Interviewer: The target is a putative pterin-4-alpha-carbinolamine dehydratase from Dokdonia: MKLTDDQINNRLEDFPDWEYDDNAIHTTIEFENFREVFATMTRIAFECEKMDHHPTWTNTYNELEISLNTHDADGVTEKDFDLAAAIDDILGA

The starting design is a 94-residue minibinder: SEYEQMLADRQAQVEKARGEIAQIEADLAAVAGQLNPEQAKQLGKIEASIVELKGKADTVDLADSAQMFLVLRVRIRLINQSEKLMKSVAETNQ

Backbone model:
Amino acid sequence: MKLTDDQINNRLEDFPDWEYDDNAIHTTIEFENFREVFATMTRIAFECEKMDHHPTWTNTYNELEISLNTHDADGVTEKDFDLAAAIDDILGA
Amino acid sequence: SEYEQMLADRQAQVEKARGEIAQIEADLAAVAGQLNPEQAKQLGKIEASIVELKGKADTVDLADSAQMFLVLRVRIRLINQSEKLMKSVAETNQ
Repeated sequence: MKLTDDQINNRLEDFPDWEYDDNAIHTTIEFENFREVFATMTRIAFECEKMDHHPTWTNTYNELEISLNTHDADGVTEKDFDLAAAIDDILGA
Repeated sequence: SEYEQMLADRQAQVEKARGEIAQIEADLAAVAGQLNPEQAKQLGKIEASIVELKGKADTVDLADSAQMFLVLRVRIRLINQSEKLMKSVAETNQ
């Protein structure tokens, strides 16, 4: 279930806004204002609940950093890429 | 007005993105002759992002929030990709 570094890097070819570092995949998103960050985080939160998979994320004013890994696997799994895809879809990527 | 300020802010962000492209292009030119194969792959991704950002910046309707968001999305991707490459090059030169 845990993906190898090569598998992760190959999968990331389809996720140009995400990068692999520190045993997780990450993206940084800049919004125009806090209102749009909070609204978008709410939409992402509903998807996280549907998928039963949740990010580590940090919001500072108009910026959102999202980090995904699978704690039980001690690494990145297909669940992380499934959630990354759902997040990208919400963002309109 | 608040609307006019929004458009001015968006115009400033587009101009900032153009300046960042120019700086990144200069940085890439300085290191292009010394990249290993993995770094060359990273350069290819950066070049693709530059083309995409230039196109979006040239055609964006500043009144369209969705178009503006996509400009910002590609902008931050380009910056992160560039920083990753430059860090890798610096580590190789040590």

Where do they meet?

Designer: Along the target's strands and neighbouring loops, on a largely acidic surface. The binder's third helix supplies most contacts, with help from the first and second. Every structure and outcome here is a computed prediction rather than a measurement.

Interviewer: Does R10T tend to improve or spoil binding?

Designer: It is predicted to spoil it badly. In the binder's first helix, R10 rests against target E32 and forms a salt bridge with it. With threonine, no reliable binding arrangement emerges, plausibly because the short, neutral side chain cannot replace that pairing.

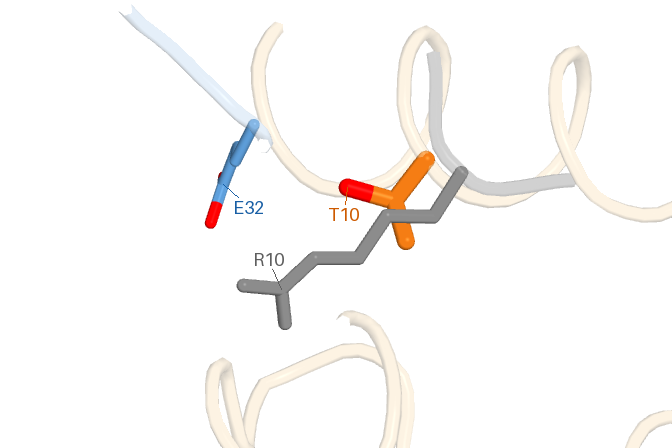
R10T beside target E32, with the old side chain gray, the new one orange and target residues blue. Throughout, dashed lines are the polar contacts of just the one model drawn; the description keeps to bonds found in a majority of the models.

Interviewer: Is L70T/R73N tolerated without loss of affinity?

Designer: No, predicted affinity falls sharply, and the binder's placement becomes uncertain. On its third helix, L70 only grazes target G92. R73, however, lies against target D17 and I29, hydrogen-bonds to T27 and the T28 backbone, and forms a salt bridge with D88. Losing that network is the likelier cause, though this trial cannot separate the mutations.

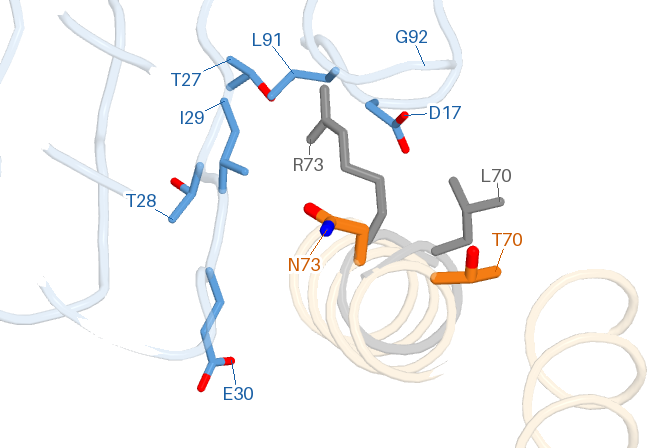
L70T/R73N with target D17, T27, T28, I29 and G92.

Interviewer: How should F69V rank against the current lead?

Designer: About level in predicted binding, so the starting design stays. On the third helix, F69 covers the target's hydrophobic I29, F31 and L91, while valine reaches only F31. Binder L70 and L72 gain contacts as I76 and R77 lose some, so a shift in packing may compensate.

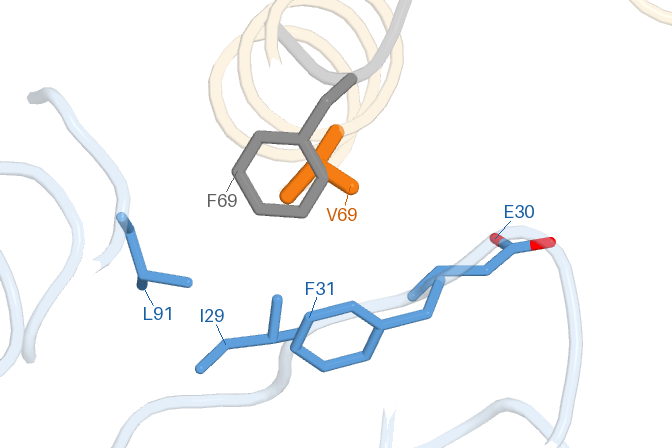
F69V with target I29, F31 and L91.

Interviewer: Give a verdict on I76M/N80M: tighter, looser or the same?

Designer: Tighter, as modelled, and it becomes the current lead. Both sit on the third helix. Position 76 keeps its contact with target T28, while position 80 goes from skimming T28 to nestling against T27 and T28. Flexible, nonpolar methionine may cover this strand better, but neither mutation can take the credit alone.

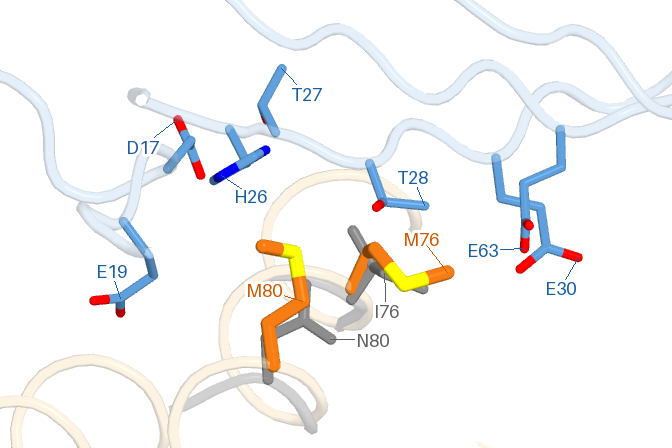
I76M/N80M with target T27, T28 and their neighbours.

Interviewer: Judge M80P: does binding drop?

Designer: Yes, predicted binding drops steeply. Proline gives up methionine's packing against target T27 and T28 and scarcely reaches E19, which also loses its salt bridge to binder K84. Lacking a backbone amide hydrogen, proline probably distorts the helix.

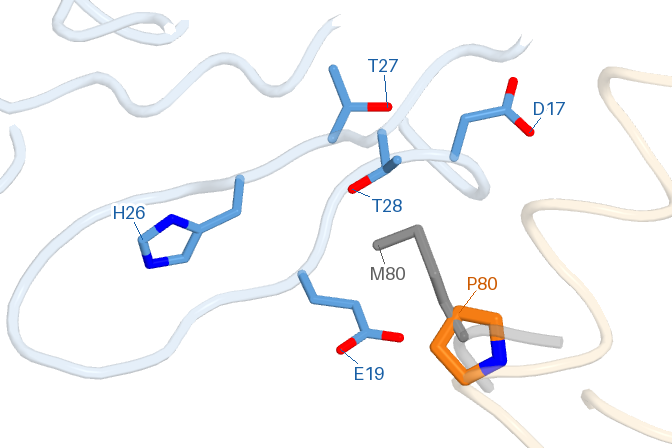
M80P with target E19, T27 and T28.

Interviewer: Does Q13K help or harm binding?

Designer: It is predicted to help, and it joins the current lead. On the first helix, glutamine hardly meets target E30, whereas lysine forms a salt bridge with it, the likely source of the gain. Hydrogen bonds also appear from binder Q42 to target E19 and from binder K84 to the target's Y20 backbone.

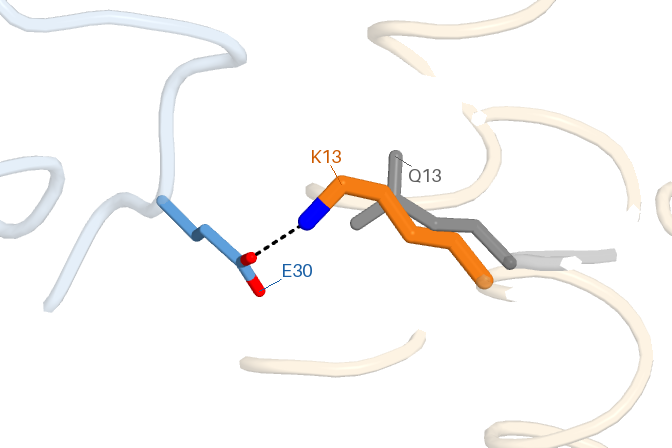
Q13K beside target E30.

Interviewer: Can the binder take K45R without losing affinity?

Designer: Yes, expected affinity is about unchanged, and the current lead keeps lysine. This second-helix residue only brushes target E19, and arginine finds no lasting contact, so there seems little at stake. Binder Q42 loses its hydrogen bond to target E19 without evident cost.

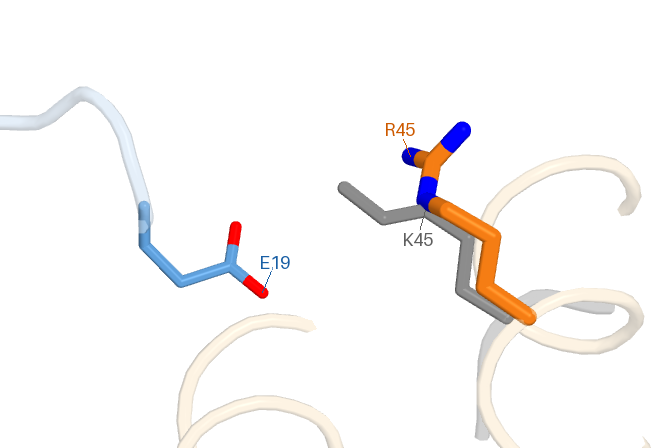
K45R beside target E19.

Interviewer: Where does R77E rank against the current lead?

Designer: Far below it in the predictions. From the third helix, R77 leans on the target's loop at P16 and D17, forming a salt bridge with D17. Glutamate would put like charges together, a plausible reason the variant cannot be placed with confidence.

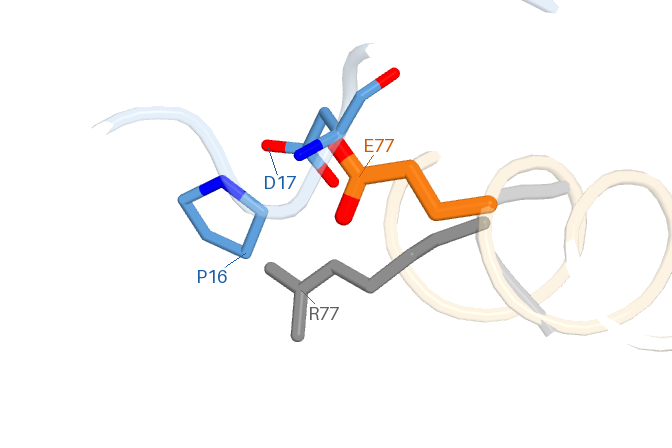
R77E laid onto the earlier design's pose, with target P16 and D17.

Interviewer: Is binding tighter, looser or the same with K84R?

Designer: Much the same, as computed, so lysine stays. Late in the third helix, arginine keeps the hydrogen bond to the target's Y20 backbone but loses the packing and salt bridge with E19. Other contacts come and go, and a new salt bridge from binder K45 to target E13 may help offset the losses.

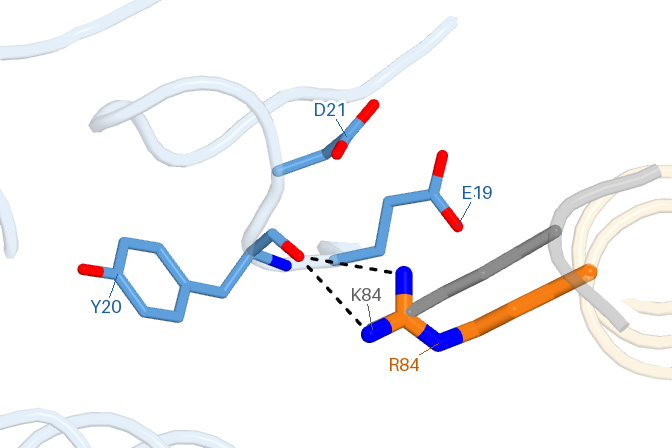
K84R with target E19, Y20 and D21.

Interviewer: Judge R73N alone: does binding fall?

Designer: Yes, modelled binding falls a long way. Asparagine retains only a faint touch on target D17, losing arginine's links to T27, T28, I29 and D88. Binder K13 also loses its salt bridge to target E30. This mutation is therefore damaging even without L70T, probably because asparagine lacks both reach and charge.

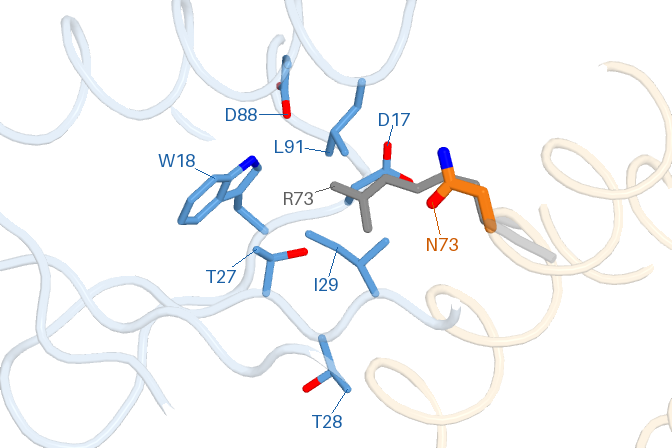
R73N with target D17, T27, T28, I29 and D88.

Interviewer: Does F69N tend to strengthen or weaken binding?

Designer: It is predicted to weaken it greatly. Asparagine leaves the target's I29, F31 and L91 patch and just grazes E36, while binder R73 loses its hydrogen bond to the target's T28 backbone. Since valine is tolerated in the starting design, nonpolar character seems to matter more than the ring.

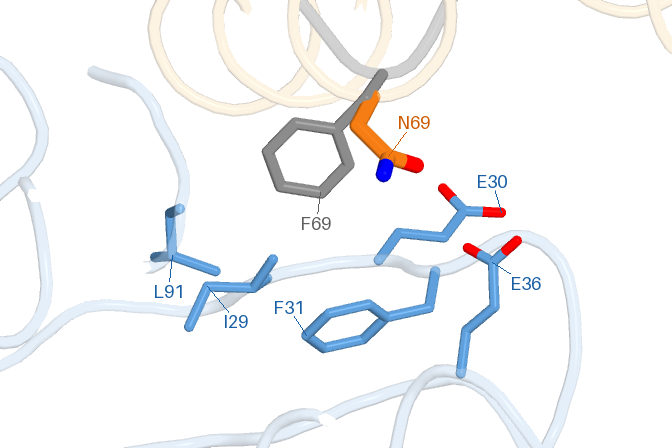
F69N with target I29, F31, E36 and L91.

Interviewer: Is R75K tolerated with affinity intact?

Designer: Yes, and predicted affinity even improves, so it enters the current lead. Either side chain forms a salt bridge from the third helix to target E30, so that contact doesn't explain the gain. It may come from binder L72 settling against target E30 and binder K87 pairing with target D22.

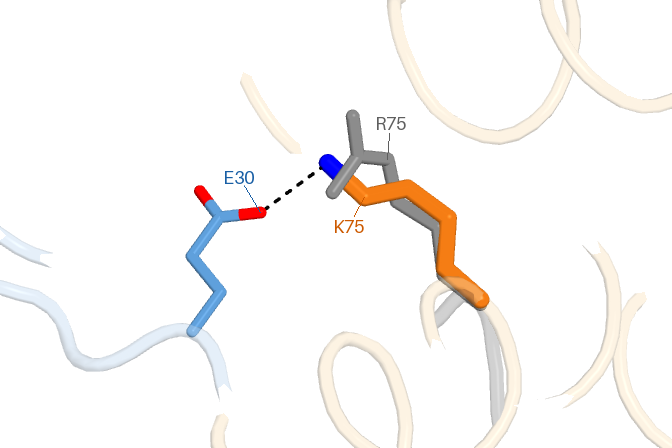
R75K beside target E30.

Interviewer: How does K84N compare with the current lead?

Designer: Roughly level in predicted binding, and it is not kept. Lysine's packing and salt bridge with target E19, and its bond to the Y20 backbone, give way to a hydrogen bond with E19. Binder Q42 and K45 also let go of target E19, which suggests that pairing with this glutamate is dispensable.

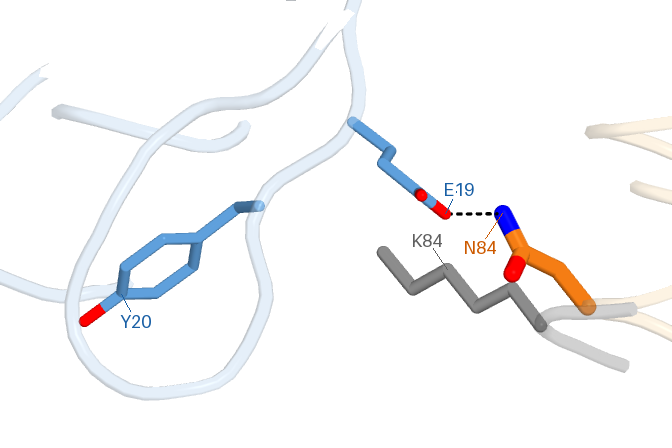
K84N with target E19 and Y20.

Interviewer: What is the verdict on K13R: tighter, looser or the same?

Designer: About the same, by prediction, so lysine remains. Arginine preserves the salt bridge to target E30, and adds packing against E32 and a hydrogen bond to its backbone. The extras bring no clear benefit, suggesting that the shared positive charge is what counts.

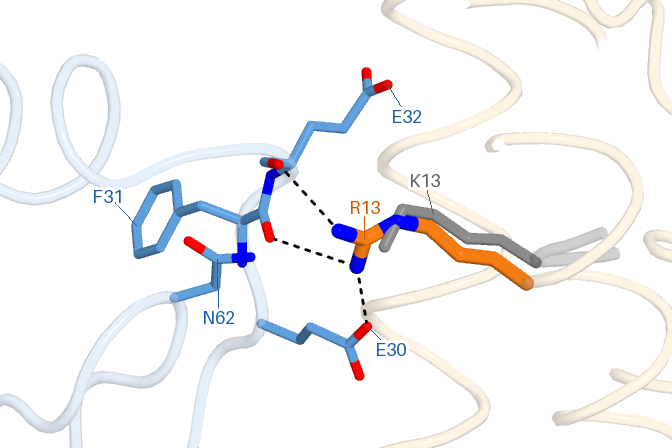
K13R with target E30, F31 and E32.

Interviewer: Judge R73V: does binding decline?

Designer: Yes, computed binding declines severely. Valine barely reaches target D17, and the rest of arginine's network disappears, as does binder M80's contact with target T27. A short nonpolar side chain seems no better able than asparagine to reach the target's strand and D88.

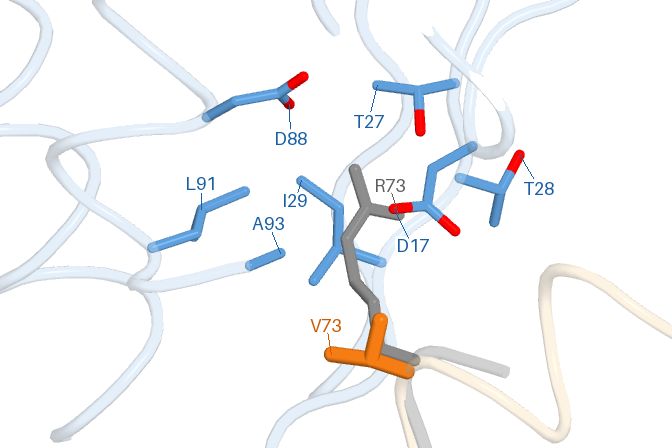
R73V with target D17, T27, T28, I29 and D88.

Interviewer: Does M80L improve or spoil binding?

Designer: It seems to do neither in the predictions, and methionine stays. In the current lead, M80 lies against target W18, E19 and T27, while leucine keeps only E19. A nonpolar residue that suits a helix may be enough here.

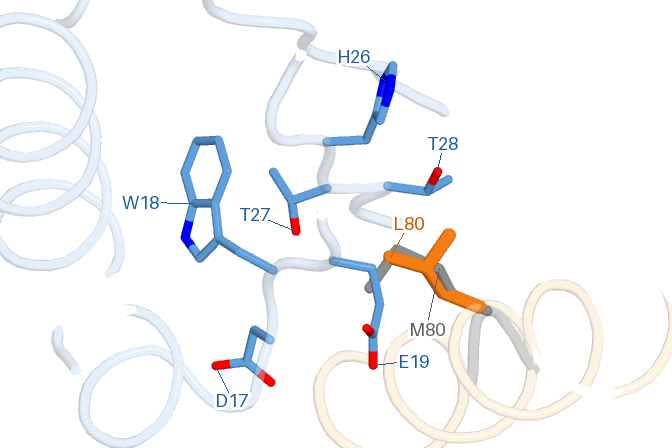
M80L with target W18, E19 and T27.

Interviewer: Which design comes out best overall?

Designer: The one carrying Q13K/R75K/I76M/N80M. It is predicted to bind far better than the start, with a confidently modelled interface: SEYEQMLADRQAKVEKARGEIAQIEADLAAVAGQLNPEQAKQLGKIEASIVELKGKADTVDLADSAQMFLVLRVKMRLIMQSEKLMKSVAETNQ

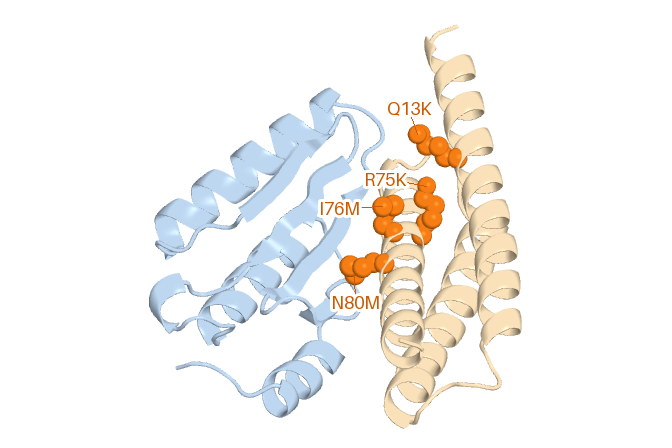
The whole final complex, with the target pale blue, the binder pale orange and side chains that differ from the start as orange spheres.

Interviewer: What does this target want from a binder?

Designer: The predictions favor a helix that lays nonpolar side chains against the target, with positive charges meeting the surrounding acids. On the binder, they favor arginine at 73 for target T27, T28 and D88, at 77 for target D17, and at 10 for target E32. Target E30 is best served by lysine or arginine at binder position 13, and lysine over arginine at 75.

Binder position 69 suits a hydrophobic residue facing target F31. Methionines at 76 and 80 help as a pair, with leucine also acceptable at 80, while 45 and 84 tolerate the replacements tried. The predictions argue against short side chains at 10 or 73, an acid at 77, a small polar residue at 69 and proline at 80.